Editing a nanobody against a bacterial STAS domain-containing protein

The target was a bacterial STAS domain-containing protein, with this sequence: MIHVKERVLNGGTIAVMVDGVLDEAGVMVLKDVFGQHLPEKRKVLLDLEGVVHVTREGIGFLYEIREAVNITNLPEFVKLETRARKI

The starting binder was this nanobody, numbered sequentially along its chain: QVQLVESGGGSVQAGGSLRLSCVASGDTDIIRMMGWFRQAPGKEREGVAALNKKFGWTYYADSVKGRFTVSLDNAKNTVYLQMNSLKPEDTALYYCAAGRIFTRDILEPSKYDYWGQGTQVTVSA

A model of the two together, with the target as the first chain:
């Protein structure tokens, strides 16, 4: 189960805060959220502080958006899980 | 290595329509974004429309928004540019491009790794 909160920061950046498990269902939620902002050329900050687990599908999604979204608070366990993807 | 071949350019009167096609071949699995760029005589190459290949998110220059539509047929590795309500200022050499990394600067030519040879679009008053 994933919970997502959105907040507009100073300068118009969209902060997307995520809690829980980033799995295939969570990717679908984030795809919809980012689909509302990225085509409008908005800056997006993805905050993963509240994430307790990331599946293979979640890691693939993070890799795909790595240069389009500012990813912050990436958990250490995710960094270890991405060694095969050269992150 | 990726090869891109554009087609569909031509001459039309103002208000007319054209559809450009770009077929990608080679190592197409490495492509993460595709886009259309144009260059008029005496001007810099500029981004027109682009998309993220995996999720289909589309991007448009302000000058073409509402008139042009970019789309992708993944099965054919073909990206399209539907150009409606054409204006003389749309006259340019149109290029297809592909990039290996999806980035927020998707309309910036410098972010693209592979380029087609271009197809001419001419719009007369």
């Amino acid at each position: 189960m994933i919970h997502v909160k959105e907040r507009v920061l100073n300068g118009g950046t969209i902060a997307v805060m995520v809690d829980g498990v980033l799995d295939e269902a969570g990717v679908m939620v984030l795809k919809d959220v980012f689909g509302q902002h990225l085509p409008e050329k908005r800056k997006v900050l993805l905050d993963l502080e509240g994430v307790v687990h990331v599946t293979r599908e979640g890691i693939g999604f993070l890799y795909e958006i790595r240069e389009a979204v500012n990813i912050t608070n990436l958990p250490e366990f995710v960094k270890l899980e991405t060694r095969a993807r050269k992150i | 290595q990726v090869q891109l071949v554009e087609s569909g350019g031509g001459s039309v009167q103002a208000g007319g329509s054209l559809r450009l096609s770009c077929v990608a071949s080679g190592d197409t699995d490495i492509i993460r974004m595709m886009g259309w760029f144009r260059q008029a005589p005496g001007k810099e190459r500029e981004g027109v429309a682009a998309l993220n290949k995996k999720f289909g998110w589309t991007y448009y220059a302000d000058s073409v928004k509402g008139r042009f539509t970019v789309s992708l047929d993944n099965a054919k590795n073909t990206v399209y540019l539907q150009m409606n309500s054409l204006k003389p200022e749309d006259t340019a050499l149109y290029y297809c491009a592909a990039g290996r990394i999806f980035t927020r600067d998707i309309l910036e030519p410098s972010k693209y790794d592979y380029w087609g040879q271009g197809t001419q679009v001419t719009v007369s008053a």

Every structure and every conclusion about binding here came from computational prediction, not measurement.

The first candidate, T58K+T103V+R104H, rendered the binder more potent in the predictions and became the best design so far. In the binder's CDR3, Arg104 had rested against the target's Ala68 and Lys43, a like charge. His104 kept those neighbours, reached the target's Lys41 and Arg42, and hydrogen-bonded to the Arg42 backbone. Val103 gave up threonine's hydrogen bond to the target's Glu67 backbone, while position 58 in CDR2 only grazed the target's Pro39 either way. A mostly uncharged histidine plausibly suited this basic loop, but no edit could be credited alone.

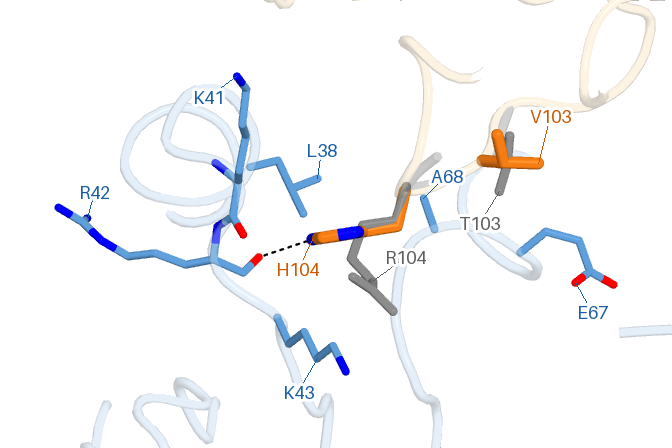
R104H and T103V near the target's Lys41, Arg42, Lys43, Glu67 and Ala68, with old side chains gray, new ones orange and target residues blue. Here and below, any dashes link polar atoms that lie close in one sampled model; the text goes by what most predictions agree on, which may be fewer bonds.

N52Y+F102L was assessed as probably a far worse binder and was set aside. In CDR2, Tyr52 lost asparagine's hydrogen bond to the target's Glu64 and leaned on Ala68 instead. In CDR3, Phe102 had nestled against the target's Leu38 and Ala68, whereas leucine only skimmed Glu64, Glu67 and Ala68. Contacts gained by the binder's Phe55 and Tyr59 apparently did not compensate.

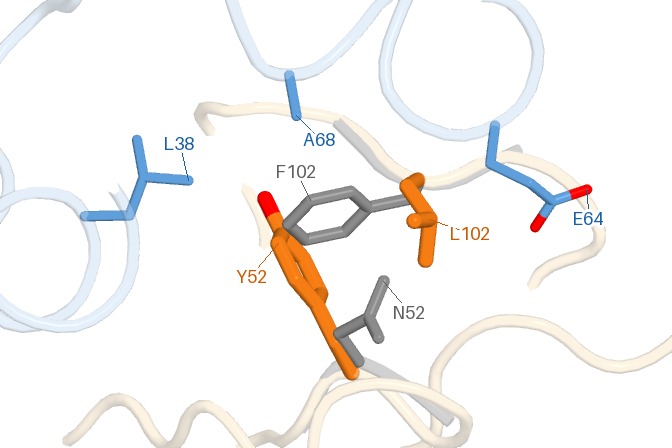
F102L and N52Y with the target's Leu38, Glu64 and Ala68.

When K58R+L107F was introduced into the best design so far, predicted binding held about steady, and neither edit was kept. Arg58 brushed the target's Pro39 just as lysine had. Phe107 in CDR3 made fuller contact with the target's Lys41 than leucine, but the binder's Trp57 slipped off Pro39, so gain and loss may have cancelled.

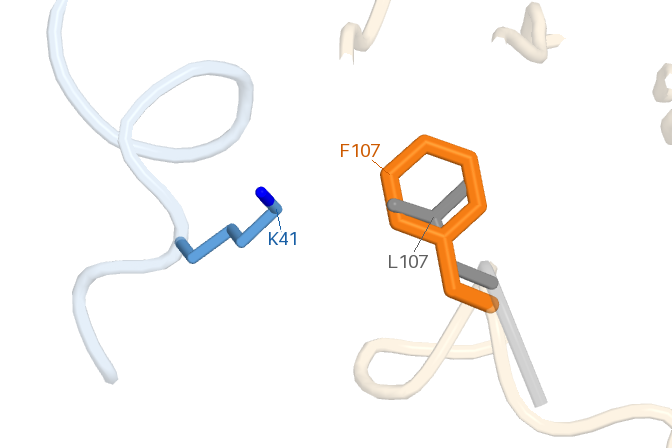
L107F beside the target's Lys41.

In the N52D+F102I variant, modelled recognition of the target was poorer, and the edits were dropped. Asp52 held no lasting contact where asparagine had bonded to the target's Glu64, as might be expected of two carboxylates that repel. Ile102 formed a main-chain hydrogen bond with the target's Ala68 but lacked the ring's nonpolar contacts with Leu38 and Ala68.

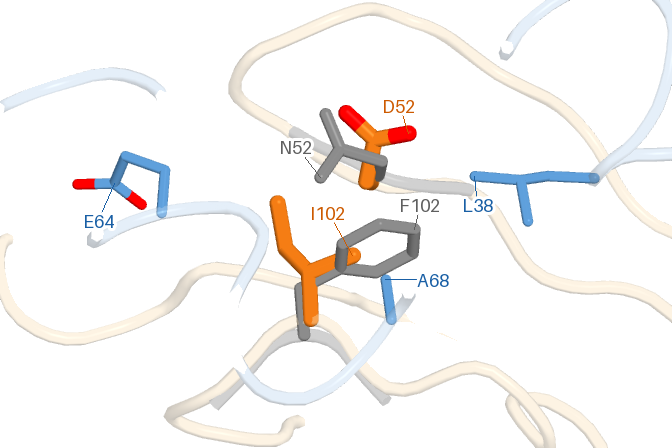
F102I and N52D with the target's Leu38, Glu64 and Ala68.

Calculations indicated that F55M+F102S strongly disfavored complex formation, and it was discarded. The binder could not be placed reliably, so only the old contacts offered clues. Phe55 in CDR2 had lain against the target's helical residues Lys31, Phe61 and Glu64, and Phe102 against Leu38 and Ala68. Exchanging these rings for a flexible chain and a small polar group probably removed too much hydrophobic contact.

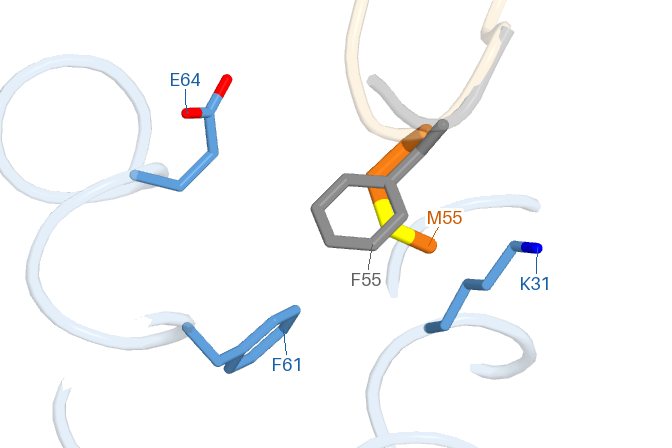
F55M laid onto the earlier design's pose, with the target's Lys31, Phe61 and Glu64.

Following K54R+V103F+L107W, the binder was predicted to bind far less tightly, and the edits were not kept. Lys54 in CDR2 had touched the target's Glu64, Val103 had grazed Glu67 and Ala68, and Leu107 had grazed Lys41. All the replacements were larger, so crowding was possible, but without a trustworthy model of the complex the cause stayed unknown.

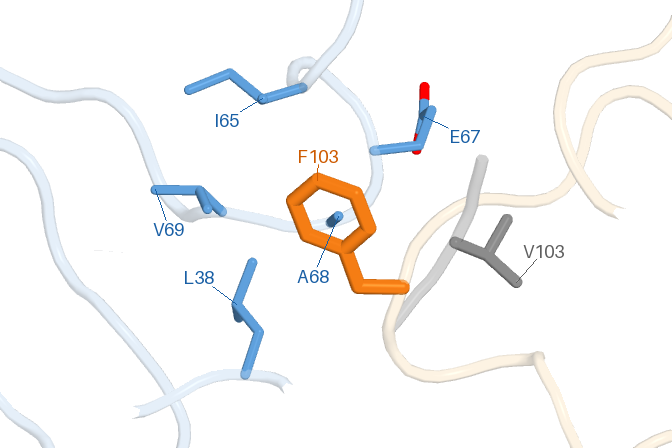
V103F laid onto the earlier design's pose, with the target's Leu38, Ile65, Glu67, Ala68 and Val69.

F55Y+F102M made the binder much less potent in the model and was rejected. Tyr55 preserved phenylalanine's contacts with the target's Lys31, Phe61 and Glu64, and the binder's Trp57 gained a hydrogen bond to the Lys31 backbone. Met102 still met the target's Ala68 but no longer Leu38, making it the likelier culprit.

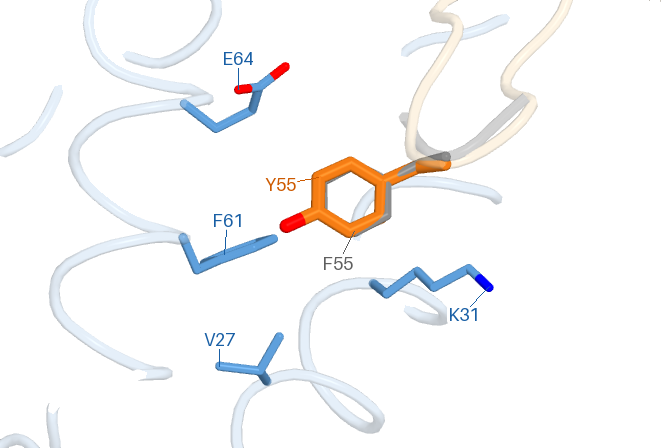
F55Y among the target's Val27, Lys31, Phe61 and Glu64.

F102S+L107F was judged likely to bind far worse and went no further. No dependable binding arrangement emerged. Because L107F had been tolerated alongside K58R, suspicion fell on Ser102, which was presumably too small and polar to cover the target's Leu38 and Ala68.

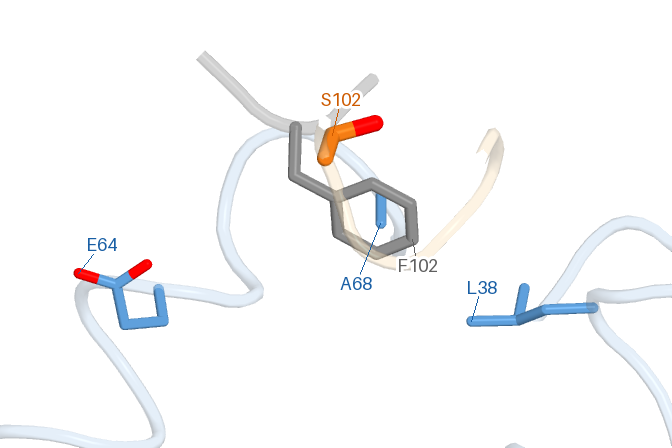
F102S with the target's Leu38, Glu64 and Ala68.

When D29S+F55Y was introduced, predicted binding improved, and this candidate became the best design so far. Position 29 in CDR1 made no persistent contact before or after. Tyr55 again kept an aromatic ring against the target's Lys31, Phe61 and Glu64. The binder's Trp57 left the target's Pro39 but bonded to the Lys31 backbone, and the binder's framework residue Lys65 gained a salt bridge with the target's Glu40. The contrast with F55Y+F102M strengthened the case against Met102, although an indirect contribution from D29S could not be excluded.

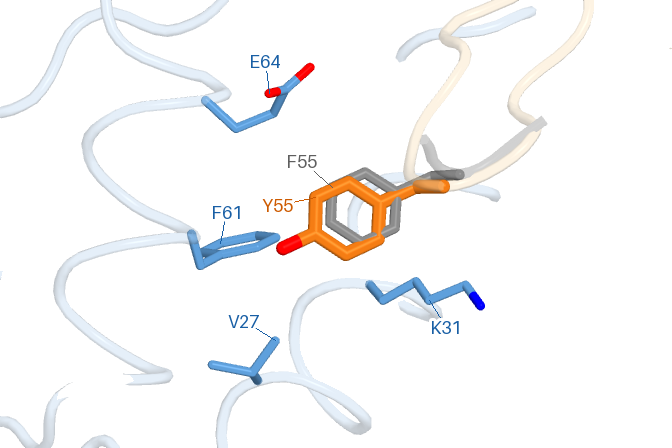
F55Y with the target's Val27, Lys31, Phe61 and Glu64.

In the F102Y+V103N+H104M variant, computed recognition was much poorer, and it was abandoned. The complex was too uncertain to yield new contacts. Tyrosine added a hydroxyl to the ring that had met the target's Leu38 and Ala68, asparagine made position 103 polar, and methionine replaced the histidine ring beside the target's Lys41, Lys43 and Ala68. Any of these CDR3 changes could have been responsible.

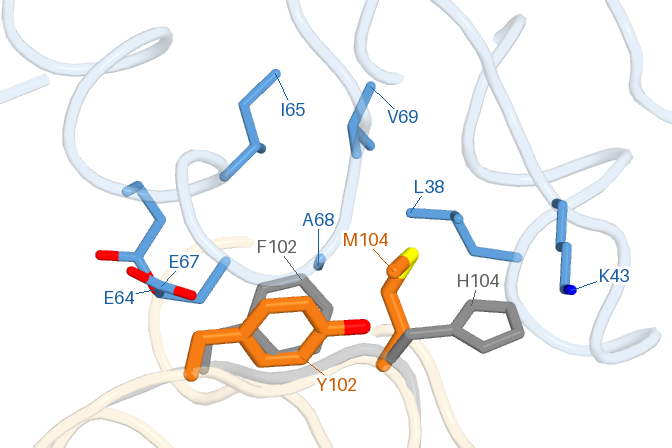
H104M and F102Y laid onto the earlier design's pose, with the target's Leu38, Lys43, Glu64, Ile65, Glu67, Ala68 and Val69.

The calculations showed Y59R+F102G weighing heavily against complex formation, and it was not retained. Tyr59 in CDR2 had covered the target's Leu38 and Pro39. Arginine may have brought positive charge too near the target's Lys41, while glycine removed the side chain at 102 and could have loosened CDR3. Neither idea could be checked, since the binder found no credible position.

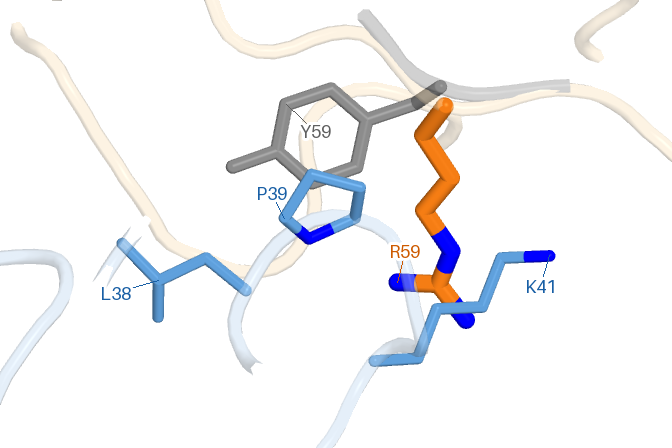
Y59R laid onto the earlier design's pose, with the target's Leu38, Pro39 and Lys41.

After Y55Q+Y59F, the binder was expected to hold the target far less tightly, and both edits were dropped. Gln55 only brushed the target's Lys31, leaving Phe61 and Glu64, and Phe59 kept no stable contact. Hydrogen bonds from the binder's Asn52, Trp57 and framework Tyr60 also vanished. Such widespread loss suggested that CDR2 had shifted, perhaps for want of a ring at 55.

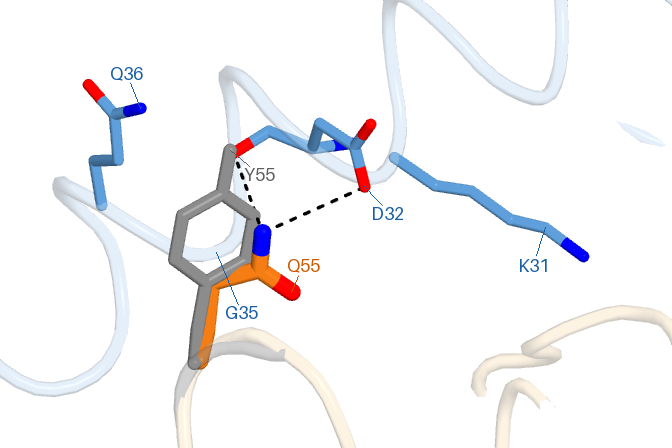
Y55Q with the old binder laid onto the new pose, showing the target's Lys31, Asp32, Gly35 and Gln36.

Y55E+W57Q left the binder far less potent by prediction and was discarded. Trp57 in CDR2 had spread across the target's Lys31, Phe34, Gly35, Leu38, Phe61 and Ile65. Glutamine could hardly replace an indole on this largely hydrophobic patch, and Glu55 put an acid where tyrosine had touched the target's Glu64. Both explanations remained inferences, as no convincing complex was modelled.

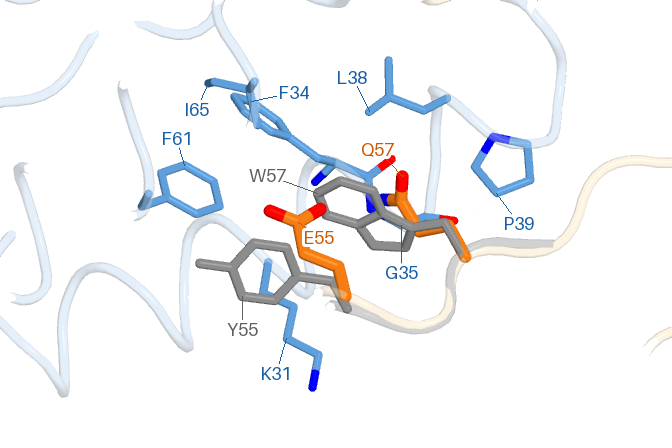
W57Q and Y55E laid onto the earlier design's pose, with the target's Lys31, Phe34, Gly35, Leu38, Pro39, Phe61 and Ile65.

R32K+Y55K+F102A was rated as probably a much worse binder and was set aside. It altered Arg32 in CDR1, the salt-bridge partner of the target's Glu64, and removed the rings that had met the target's Phe61 and Leu38. The binder's placement became unreliable. Since lysine preserved the charge at 32, the missing rings seemed the likelier cause.

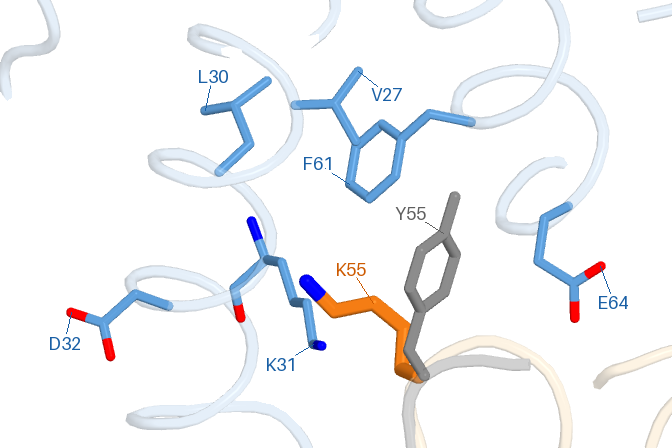
Y55K laid onto the earlier design's pose, with the target's Val27, Leu30, Lys31, Asp32, Phe61 and Glu64.

With N52Y+Y59W+L107G introduced, predicted binding declined sharply, and the edits were not kept. Tyr52 traded the hydrogen bond with the target's Glu64 for a glancing touch on Leu38, Trp59 moved from Leu38 and Pro39 to Lys41, and Gly107 lost contact. The binder's Lys54 and Tyr55 gained polar bonds to Glu64, but its Trp57 left the target's Ile65 and its Phe102 left Leu38. The bulkier CDR2 residues may have displaced these hydrophobic anchors.

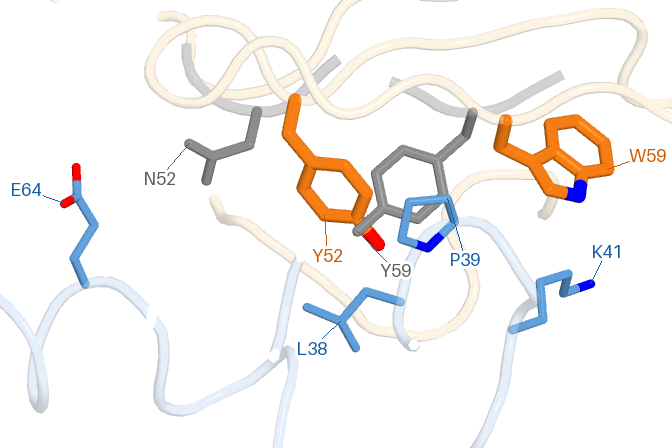
Y59W and N52Y with the target's Leu38, Pro39, Lys41 and Glu64.

In the Y59Q+I101V variant, predicted recognition was better, and it became the best design so far. Where tyrosine had simply lain against the target's Leu38 and Pro39, Gln59 hydrogen-bonded to the Leu38 backbone and touched Pro39 and Lys41. Val101 in CDR3 kept isoleucine's contact with the target's Glu67. The binder's Asp105 gained a salt bridge to Lys41 and its Tyr55 reached the target's Val27, while its Lys54, Tyr60 and His104 gave up contacts. A slender amide plausibly suited the loop's backbone, though the edits were not separated.

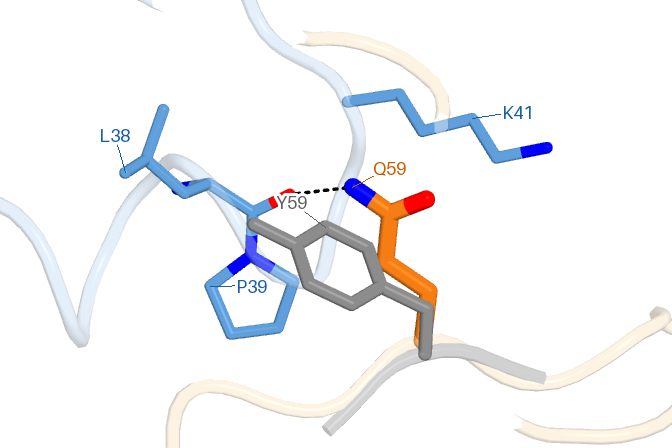
Y59Q beside the target's Leu38, Pro39 and Lys41.

Calculations indicated that V103T+H104R was roughly neutral toward complex formation, so Val103 and His104 stayed. Thr103 skimmed the target's Glu67 and Ala68 as valine had. Arg104 kept histidine's hydrogen bond to the target's Lys41 backbone but exchanged Arg42 for Lys43. That the starting residues could return at no evident cost cautioned against attributing the first candidate's gain simply to charge removal.

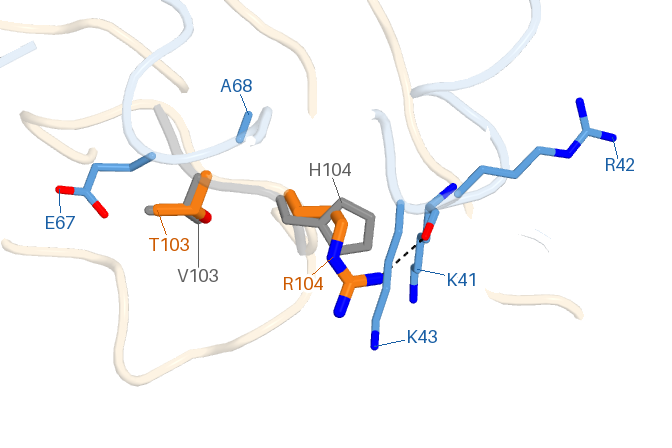
H104R and V103T with the target's Lys41, Arg42, Lys43, Glu67 and Ala68.

Following R32K+N52F, the binder was predicted to bind less tightly, and the edits were dropped. Lys32 maintained the salt bridge with the target's Glu64, but Phe52 could not hydrogen-bond to that acid and only grazed Ala68. The binder's Lys54 and Tyr55 picked up bonds to Glu64, yet its Trp57 lost the target's Phe61 and the Lys31 backbone bond. This again suggested that a ring at 52 unsettled its neighbours.

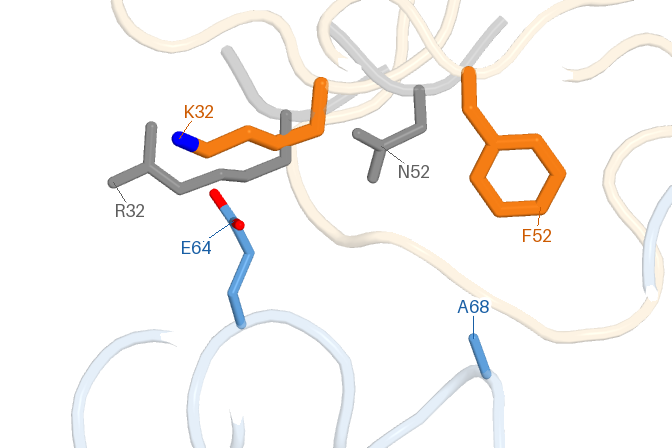
R32K and N52F with the target's Glu64 and Ala68.

The best design overall carried D29S+F55Y+T58K+Y59Q+I101V+T103V+R104H. It was predicted to bind far better than the starting nanobody, with a confidently modelled interface.

Its sequence was: QVQLVESGGGSVQAGGSLRLSCVASGDTSIIRMMGWFRQAPGKEREGVAALNKKYGWKQYADSVKGRFTVSLDNAKNTVYLQMNSLKPEDTALYYCAAGRVFVHDILEPSKYDYWGQGTQVTVSA

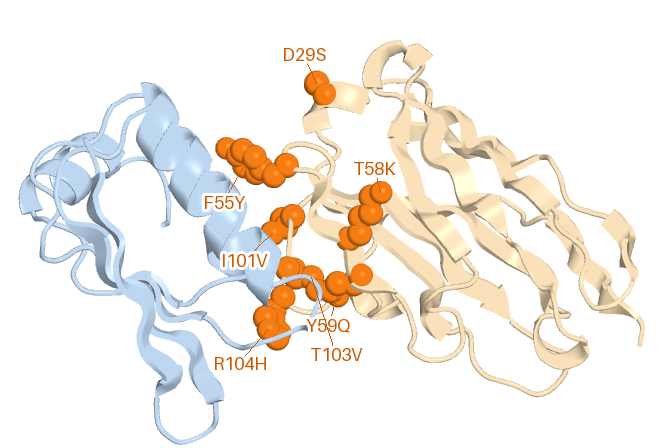
The whole final complex, with the target pale blue, the binder pale orange and side chains that differ from the start as orange spheres.

The predictions favored aromatic side chains on the target's helices and the adjoining Leu38. These were the binder's Tyr55 (or phenylalanine) against Lys31 and Phe61, its Trp57 across Phe34, Leu38, Phe61 and Ile65, and its Phe102 against Leu38 and Ala68. Every candidate that replaced Phe102 or Trp57, or removed the ring at 55, fared worse, although each carried other edits too.

Around those rings, the models favored matched polar partners. The target's Glu64 took a positive charge at binder position 32 and a small neutral hydrogen-bond donor, asparagine, at 52. The target's loop from Leu38 to Lys43 offered backbone hydrogen bonds to the binder's Gln59 and His104, and salt bridges from Glu40 and Lys41 to the binder's Lys65 and Asp105. Binder positions 58, 101, 103, 104 and 107 tolerated some substitutions. The predictions argued against a ring or an acid at 52, against small or polar replacements for the aromatic anchors, and against accepting extra polar bonds at the price of hydrophobic contact.